The target is the redox-sensing transcriptional repressor Rex from Clostridiales bacterium.

Target sequence: MKNKNKVSNAVIRRLPRYLRILEEMHENGSMRVSSKELGAKTGFTASQIRQDLNQFGGFGQQGYGYNVPGLIQELENILGLAREYGLVIVGCGRLGRAIANFNYTYNRDFPVVAMFDSSPSVIGTTINEVVVADVATLPDFLKKHSVDIGVISVPKEAAEQTAEMLIRGKVKGIWNFAPWDVPETDGIPVENVHLSDGLQFLVYHISRNERP

Starting binder sequence: SRSYYKKAKREGRKLLSDLLDVVEKKKKNDDDDDDDNDDLDDEIKKLLKEYKKYEKEVTEIIKDRDKVSERDRKDLKKLLKLNRKLVKKILKSL

Modelled complex:
Amino acid sequence: MKNKNKVSNAVIRRLPRYLRILEEMHENGSMRVSSKELGAKTGFTASQIRQDLNQFGGFGQQGYGYNVPGLIQELENILGLAREYGLVIVGCGRLGRAIANFNYTYNRDFPVVAMFDSSPSVIGTTINEVVVADVATLPDFLKKHSVDIGVISVPKEAAEQTAEMLIRGKVKGIWNFAPWDVPETDGIPVENVHLSDGLQFLVYHISRNERP
Amino acid sequence: SRSYYKKAKREGRKLLSDLLDVVEKKKKNDDDDDDDNDDLDDEIKKLLKEYKKYEKEVTEIIKDRDKVSERDRKDLKKLLKLNRKLVKKILKSL
């Protein structure tokens, strides 16, 4: 019999939103939250929230709602957020630098440990205490260092080659911002990010509002 | 490394979570079972002693310039301020 307790990716994709909202509530002094209250803030139904959280065991007390600091810690455990994850960024154009700056300021559990580029004008420059190396050295770097996350922020034309270097270098995951989807290879998880998907989702709702 | 901050954050949240649960049990048992309330009062006292010890340990980490960066030190100070506020809020609900 197959394991019936496998949690769907849809549930896992909702957990970061729960965690973000709970952390805001915690910082604002909220110690308890009902599934109804969490639903109002996340945009999910109370039933969906209870269903999602029940898959990981009983977090809530009947009639009391959820213990906020306790739920935050359980969600962090489920998501594997108890440790830091080191990033290597390949491609130090405007987007790559923005990602590096965001992680340096707002996302400090995901430090950028190395950066790579092909442009002579960028190689040797420093971004938040990280010196940009020539991308030609990336394969040797990956042989010498265990890397949690490879970030792809190169133009489309270089995306496949970059992904191949990261996969051969056995990074533990790939965060891809290039407009070329990285296929899942050798069990390495990949998150392909397409900003236009969010825009198209927004357009759907605009168009729904315009229909008689 | 940010490891000292992450450990302090987890430990603080665990203590807050435990304290909240015990205080809520005391509120529920509010009526007239004095023996159960004495046990809960002892657990609250125990948790507050643990919190004071935790607070002292984090304060010593903040003072040690070799263990934490200035950015992490600032975050630890903010964490302690929030935790104090939340402990007071939990206890005030009694």

Every structure and every binding effect described here was computed, and none was measured.

## Y5L

It seems that Y5L, when placed in the starting design, was favorable to predicted binding, so L5 was carried forward. Y5, in the binder's helix 1, had no lasting contact with the target, and L5 did little more than graze the target's R108. The larger changes came from its neighbors. The binder's K6 gained a salt bridge with the target's E76, and the backbone of R10 gained a hydrogen bond to Q73, with R10 also resting against that residue. In exchange, the binder's R2 lost its salt bridge with D109, and K6 moved off R83. The gain therefore probably came from a small resettling of helix 1 rather than from anything L5 itself touched.

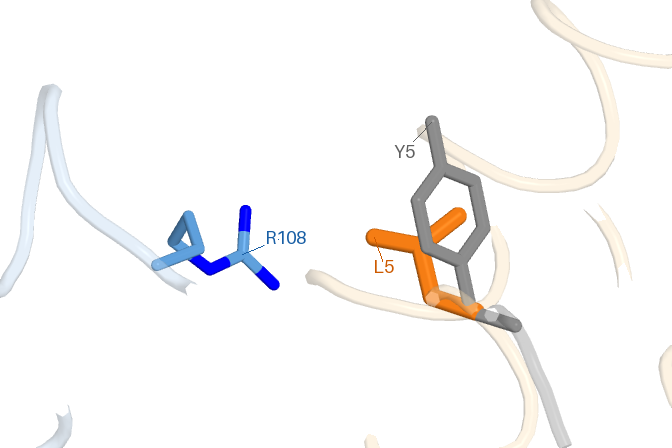
Close-up of Y5L, with the old side chain in gray, the new one in orange and the target's R108 in blue. Here and below, any dashes link polar atoms that lie close in one sampled model; only those that persist from model to model count as bonds in the text.

## L86A

Predicted binding to the target was what was examined for the L86A variant, and the result was parity with the running best, which stayed as it was. L86, in the binder's helix 3, sat against the target's G29 and M31. The shorter A86 kept only M31, and the binder's K28, over in helix 1, lost its contact with Y64. Alanine offers much less greasy surface than leucine, yet the predicted cost was not visible. Perhaps the contact with G29 carried little weight.

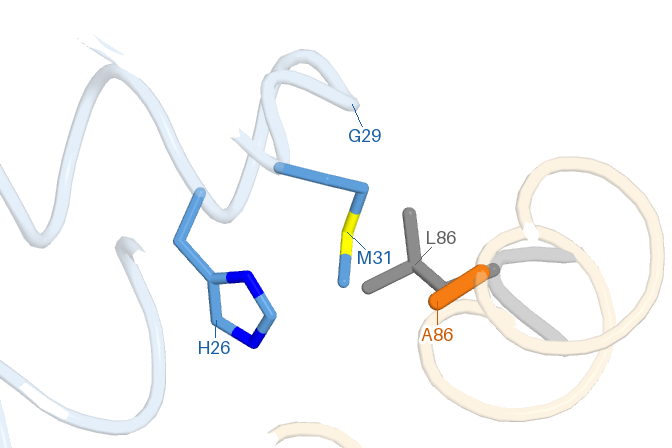
Close-up of L86A, with the target's H26, G29 and M31 drawn.

## Y51I

Predicted binding to the target after Y51I: unchanged, tentatively. The running best was kept. Position 51 lies in the binder's helix 2, and neither the tyrosine nor the isoleucine made a lasting contact with the target. A swap this far from the interface would be expected to matter only if it disturbed the binder's own fold, and no such effect was apparent.

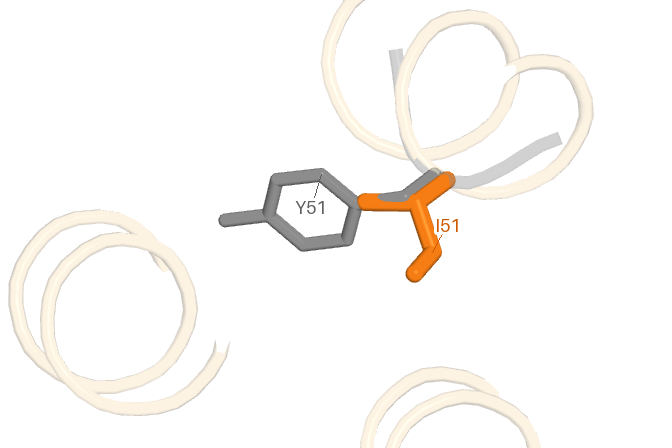
Close-up of Y51I, where no target residue is close enough to be drawn.

## D75P

Given D75P, the variant was expected to equal the running best in binding the target, and the substitution was not carried forward. D75, in the binder's helix 3, formed a salt bridge with the target's R108. P75 has no charge and only brushed that arginine. The lost salt bridge might have been expected to cost something. One possible reason it did not is that the binder's D72 also paired with R108, so the arginine may still have had an acidic partner.

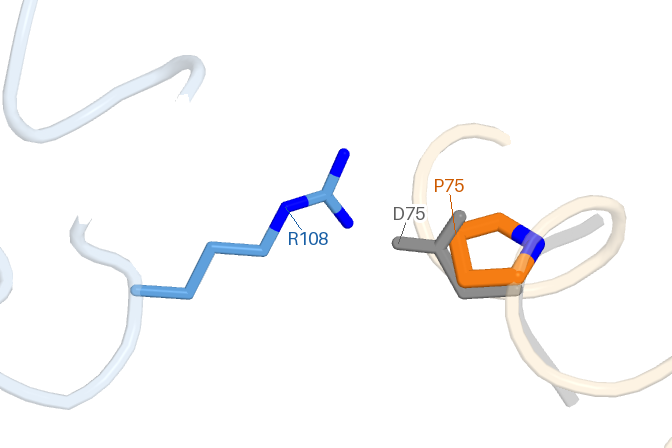
Close-up of D75P, with the target's R108 drawn.

## R2A

It seems that R2A, when placed in the running best, was favorable to predicted binding, and A2 joined L5 in the design carried forward. R2 lies in the loop at the start of the binder. After Y5L it had no lasting contact with the target, whereas A2 settled against the target's R83. Nearby, the backbone of the binder's S3 gained a hydrogen bond to E84, and K6 came to rest against E84 as well. The likely reason is charge: this part of the target includes the arginines R83 and R108, which would repel another arginine but not a small neutral alanine.

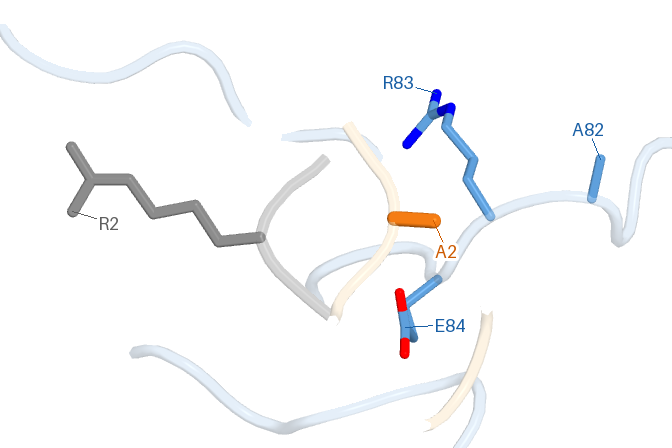
Close-up of R2A, with the old binder laid onto the new pose and the target's A82, R83 and E84 drawn.

## S1W

Predicted binding to the target was what was examined for the S1W variant, and the result was parity with the running best, which was retained. S1, the first residue of the binder's opening loop, made only glancing contact with the target's R83 and E84. W1 did the same. Tryptophan brings a large aromatic surface, but size helps only where there is something to cover, and the model found no firmer contact for it here.

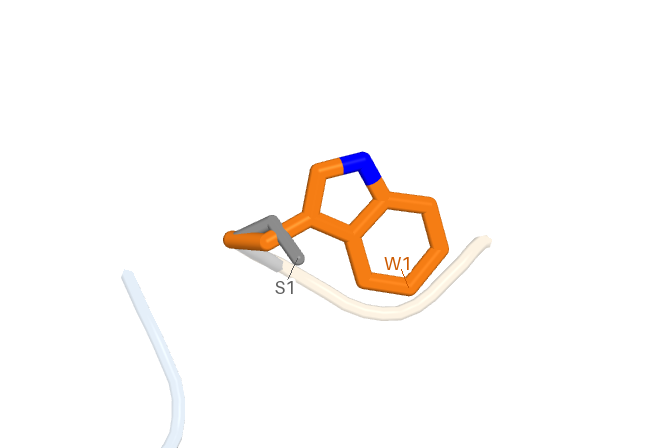
Close-up of S1W, where no target residue is close enough to be drawn.

## I90L

Predicted binding to the target after I90L: unchanged, tentatively. The running best stood. I90, in the binder's helix 3, lay against the target's M31, and L90 did likewise. Elsewhere, the binder's L16 picked up a contact with M31, and K28 gained a hydrogen bond to Y64, though neither brought a predicted gain. Isoleucine and leucine are equal in size and similarly greasy, which probably explains why M31 accepted either.

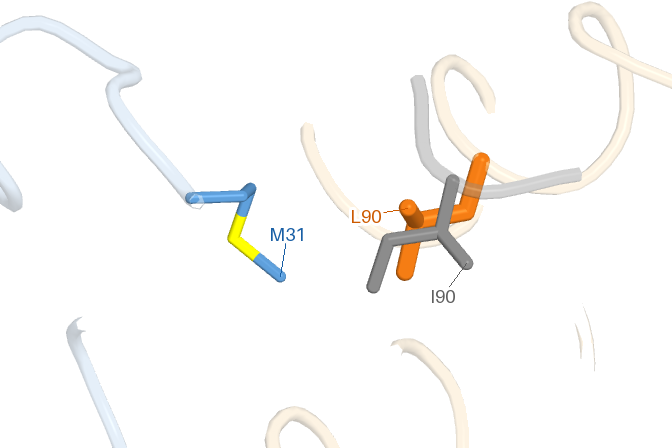
Close-up of I90L, with the target's M31 drawn.

## R10Y

Given R10Y, the variant was expected to fall short of the running best in binding the target, so R10 was kept. R10, in the binder's helix 1, formed a salt bridge with the target's E76 and a hydrogen bond to N77, and it also lay against Q73 and A82. Its backbone bonded to Q73. Y10 kept both contacts with Q73 but lost the rest. The binder's A2, S3 and K6 also gave up contacts with R83, E84 and E76 respectively, while K6 gained one with R83. The simplest inference is that tyrosine, lacking a positive charge, could not replace arginine beside the acidic E76.

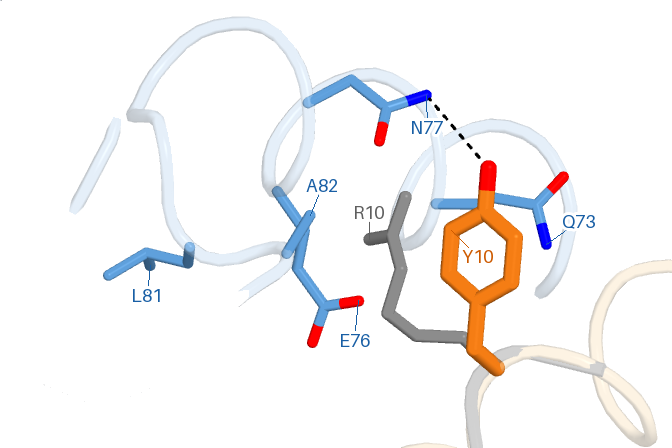
Close-up of R10Y, with the target's Q73, E76, N77, L81 and A82 drawn.

## R10L

It seems that R10L, when placed in the running best, was unfavorable to predicted binding, and R10 remained. L10 touched only the target's A82. The salt bridge with E76 was gone, as were the hydrogen bond to N77 and both contacts with Q73. The binder's A2 also came away from R83, while K89 gained a contact with G29. As with tyrosine, the missing positive charge is the likeliest cause.

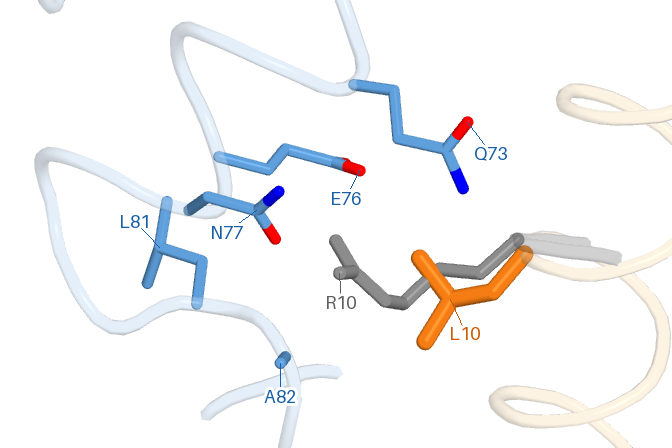
Close-up of R10L, with the target's Q73, E76, N77, L81 and A82 drawn.

## K28Q

Predicted binding to the target was what was examined for the K28Q variant, and the result was parity with the running best, which was left unchanged. K28, in the binder's helix 1, only skimmed the target's Y64. Q28 lay against that tyrosine and formed a hydrogen bond to it. On paper this was a better contact, but it brought no predicted gain, which suggests that Y64 offers this position little to win.

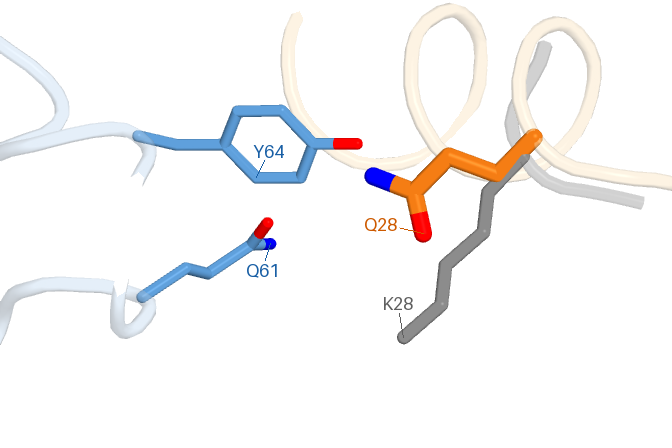
Close-up of K28Q, with the target's Q61 and Y64 drawn.

## L82H

Predicted binding to the target after L82H: unchanged, tentatively. The running best kept its leucine. L82, in the binder's helix 3, rested against the target's E27. H82 held that contact and added a hydrogen bond from its side chain to the backbone of H26. The contacts do not explain why this extra bond failed to register as a gain.

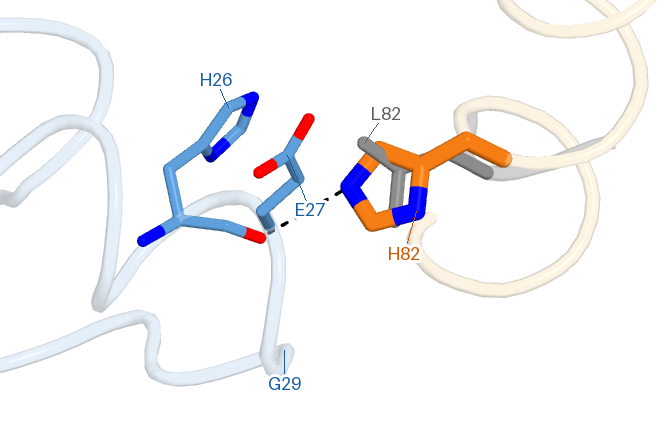
Close-up of L82H, with the target's H26, E27 and G29 drawn.

## R10M

Given R10M, the variant was expected to fall short of the running best in binding the target, and R10 was retained. M10 kept the contact with the target's A82 but lost the salt bridge with E76, the hydrogen bond to N77 and both contacts with Q73. Methionine is long and flexible, as arginine is, but uncharged, so reach without charge was probably not enough.

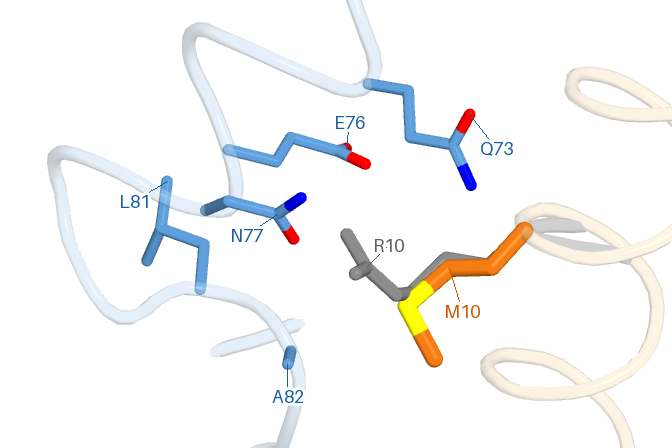
Close-up of R10M, with the target's Q73, E76, N77, L81 and A82 drawn.

## K6R

It seems that K6R, when placed in the running best, was unfavorable to predicted binding, and K6 was kept. K6, in the binder's helix 1, formed salt bridges with the target's E76 and D109, and its side chain bonded to the backbone of L81. R6 held on to D109 but lost E76, and its backbone bond moved to A82. It also traded a contact with E84 for one with R83, while the binder's A2 and S3 lost contacts with R83 and E84. Both side chains are positively charged, so the loss probably reflects arginine's bulkier head fitting less well among these partners.

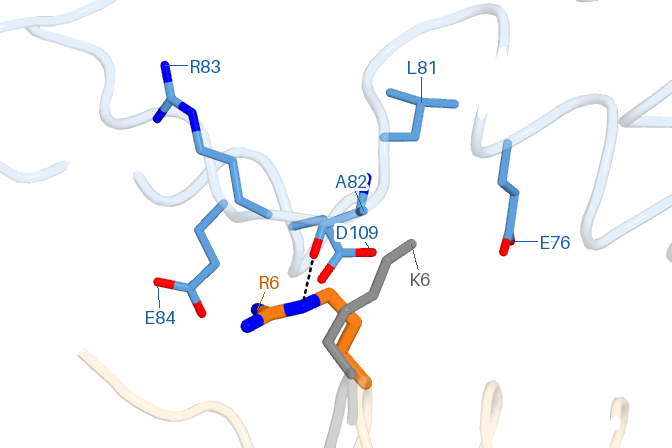
Close-up of K6R, with the target's E76, L81, A82, R83, E84 and D109 drawn.

## S17I

Predicted binding to the target was what was examined for the S17I variant, and the result was a loss relative to the running best, so S17 stayed. S17, in the binder's helix 1, bonded to the target's N67 through both its backbone and its side chain, and it lay against P69. I17 kept P69 and added G70 but lost both bonds to N67. Around it, the binder's L16, L20 and D21 lost contacts with P69, N67 and R32, while R13 gained one with Q73. Isoleucine is bulky and cannot form hydrogen bonds through its side chain, a likely handicap beside the polar N67.

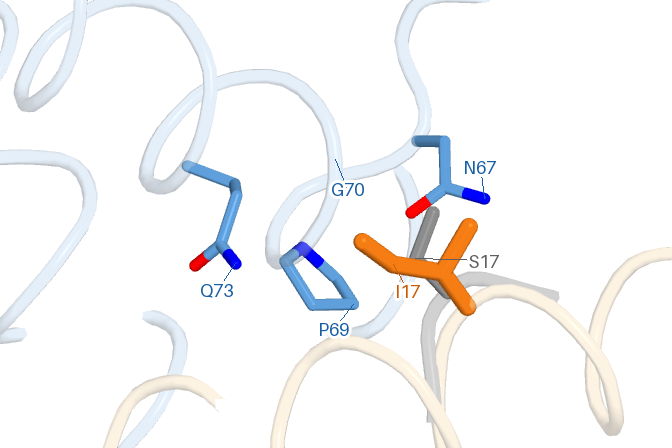
Close-up of S17I, with the target's N67, P69, G70 and Q73 drawn.

## E24R

Predicted binding to the target after E24R: unchanged, tentatively. E24 was kept. E24, in the binder's helix 1, formed a salt bridge with the target's R32. R24 reversed the charge and lay against Y64 instead, and the binder's D21 lost its own salt bridge with R32. Losing two salt bridges would normally suggest a weaker design. The new contact with Y64 may have compensated, but the contacts alone do not settle it.

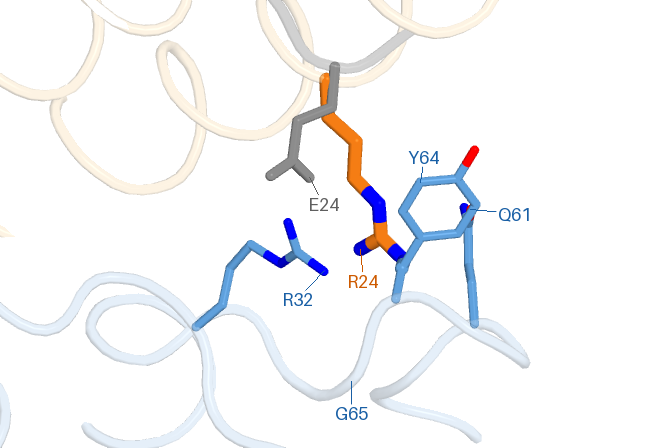
Close-up of E24R, with the target's R32, Q61, Y64 and G65 drawn.

## The design after the last variant

The overall best was the R2A variant, which differs from the starting design by Y5L/R2A and was predicted to bind better than it.

Final binder sequence: SASYLKKAKREGRKLLSDLLDVVEKKKKNDDDDDDDNDDLDDEIKKLLKEYKKYEKEVTEIIKDRDKVSERDRKDLKKLLKLNRKLVKKILKSL

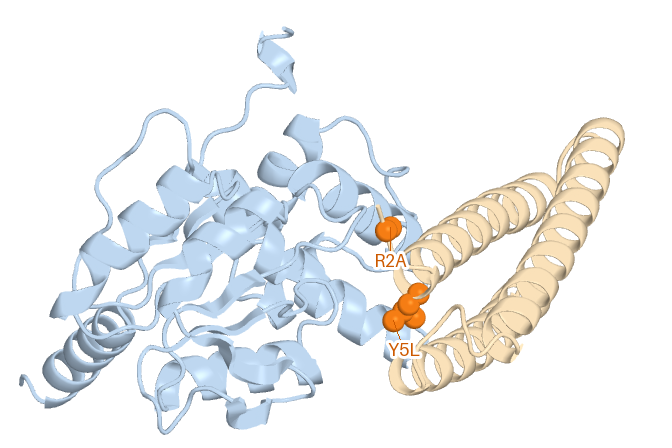
The whole final complex, with the target in pale blue, the binder in pale orange and the side chains that differ from the start shown as orange spheres.

## What this target wants from a binder

The predictions favor a binder whose helix 1 carries most of the interface. Position 10 has the best support: it wants arginine, placed to reach the target's E76 and N77, since tyrosine, leucine and methionine were all expected to do worse. Position 6 wants a positive charge in the form of lysine, serving E76 and D109 together; arginine was the only alternative tried. Position 17 wants a small polar residue such as serine beside N67, not a bulky greasy one.

At the binder's start, the predictions favor a small neutral residue at position 2 over a positive one near R83 and R108. Leucine was preferred to tyrosine at position 5, though apparently through its neighbors' contacts.

Helix 3 looked more forgiving. Greasy side chains of different sizes served at positions 86 and 90 near M31, position 82 accepted leucine or histidine, and position 75 did not need its acid. D72 also pairs with R108 but was never varied, so its importance remains open. Positions 1, 24, 28 and 51 offered no predicted gain from the single change tried at each.

What to avoid, then, is giving up the positive charge at position 10, crowding N67 with grease, or adding positive charge near the target's arginines. A new contact is not a gain in itself: several variants added one and were still predicted only to match the running best.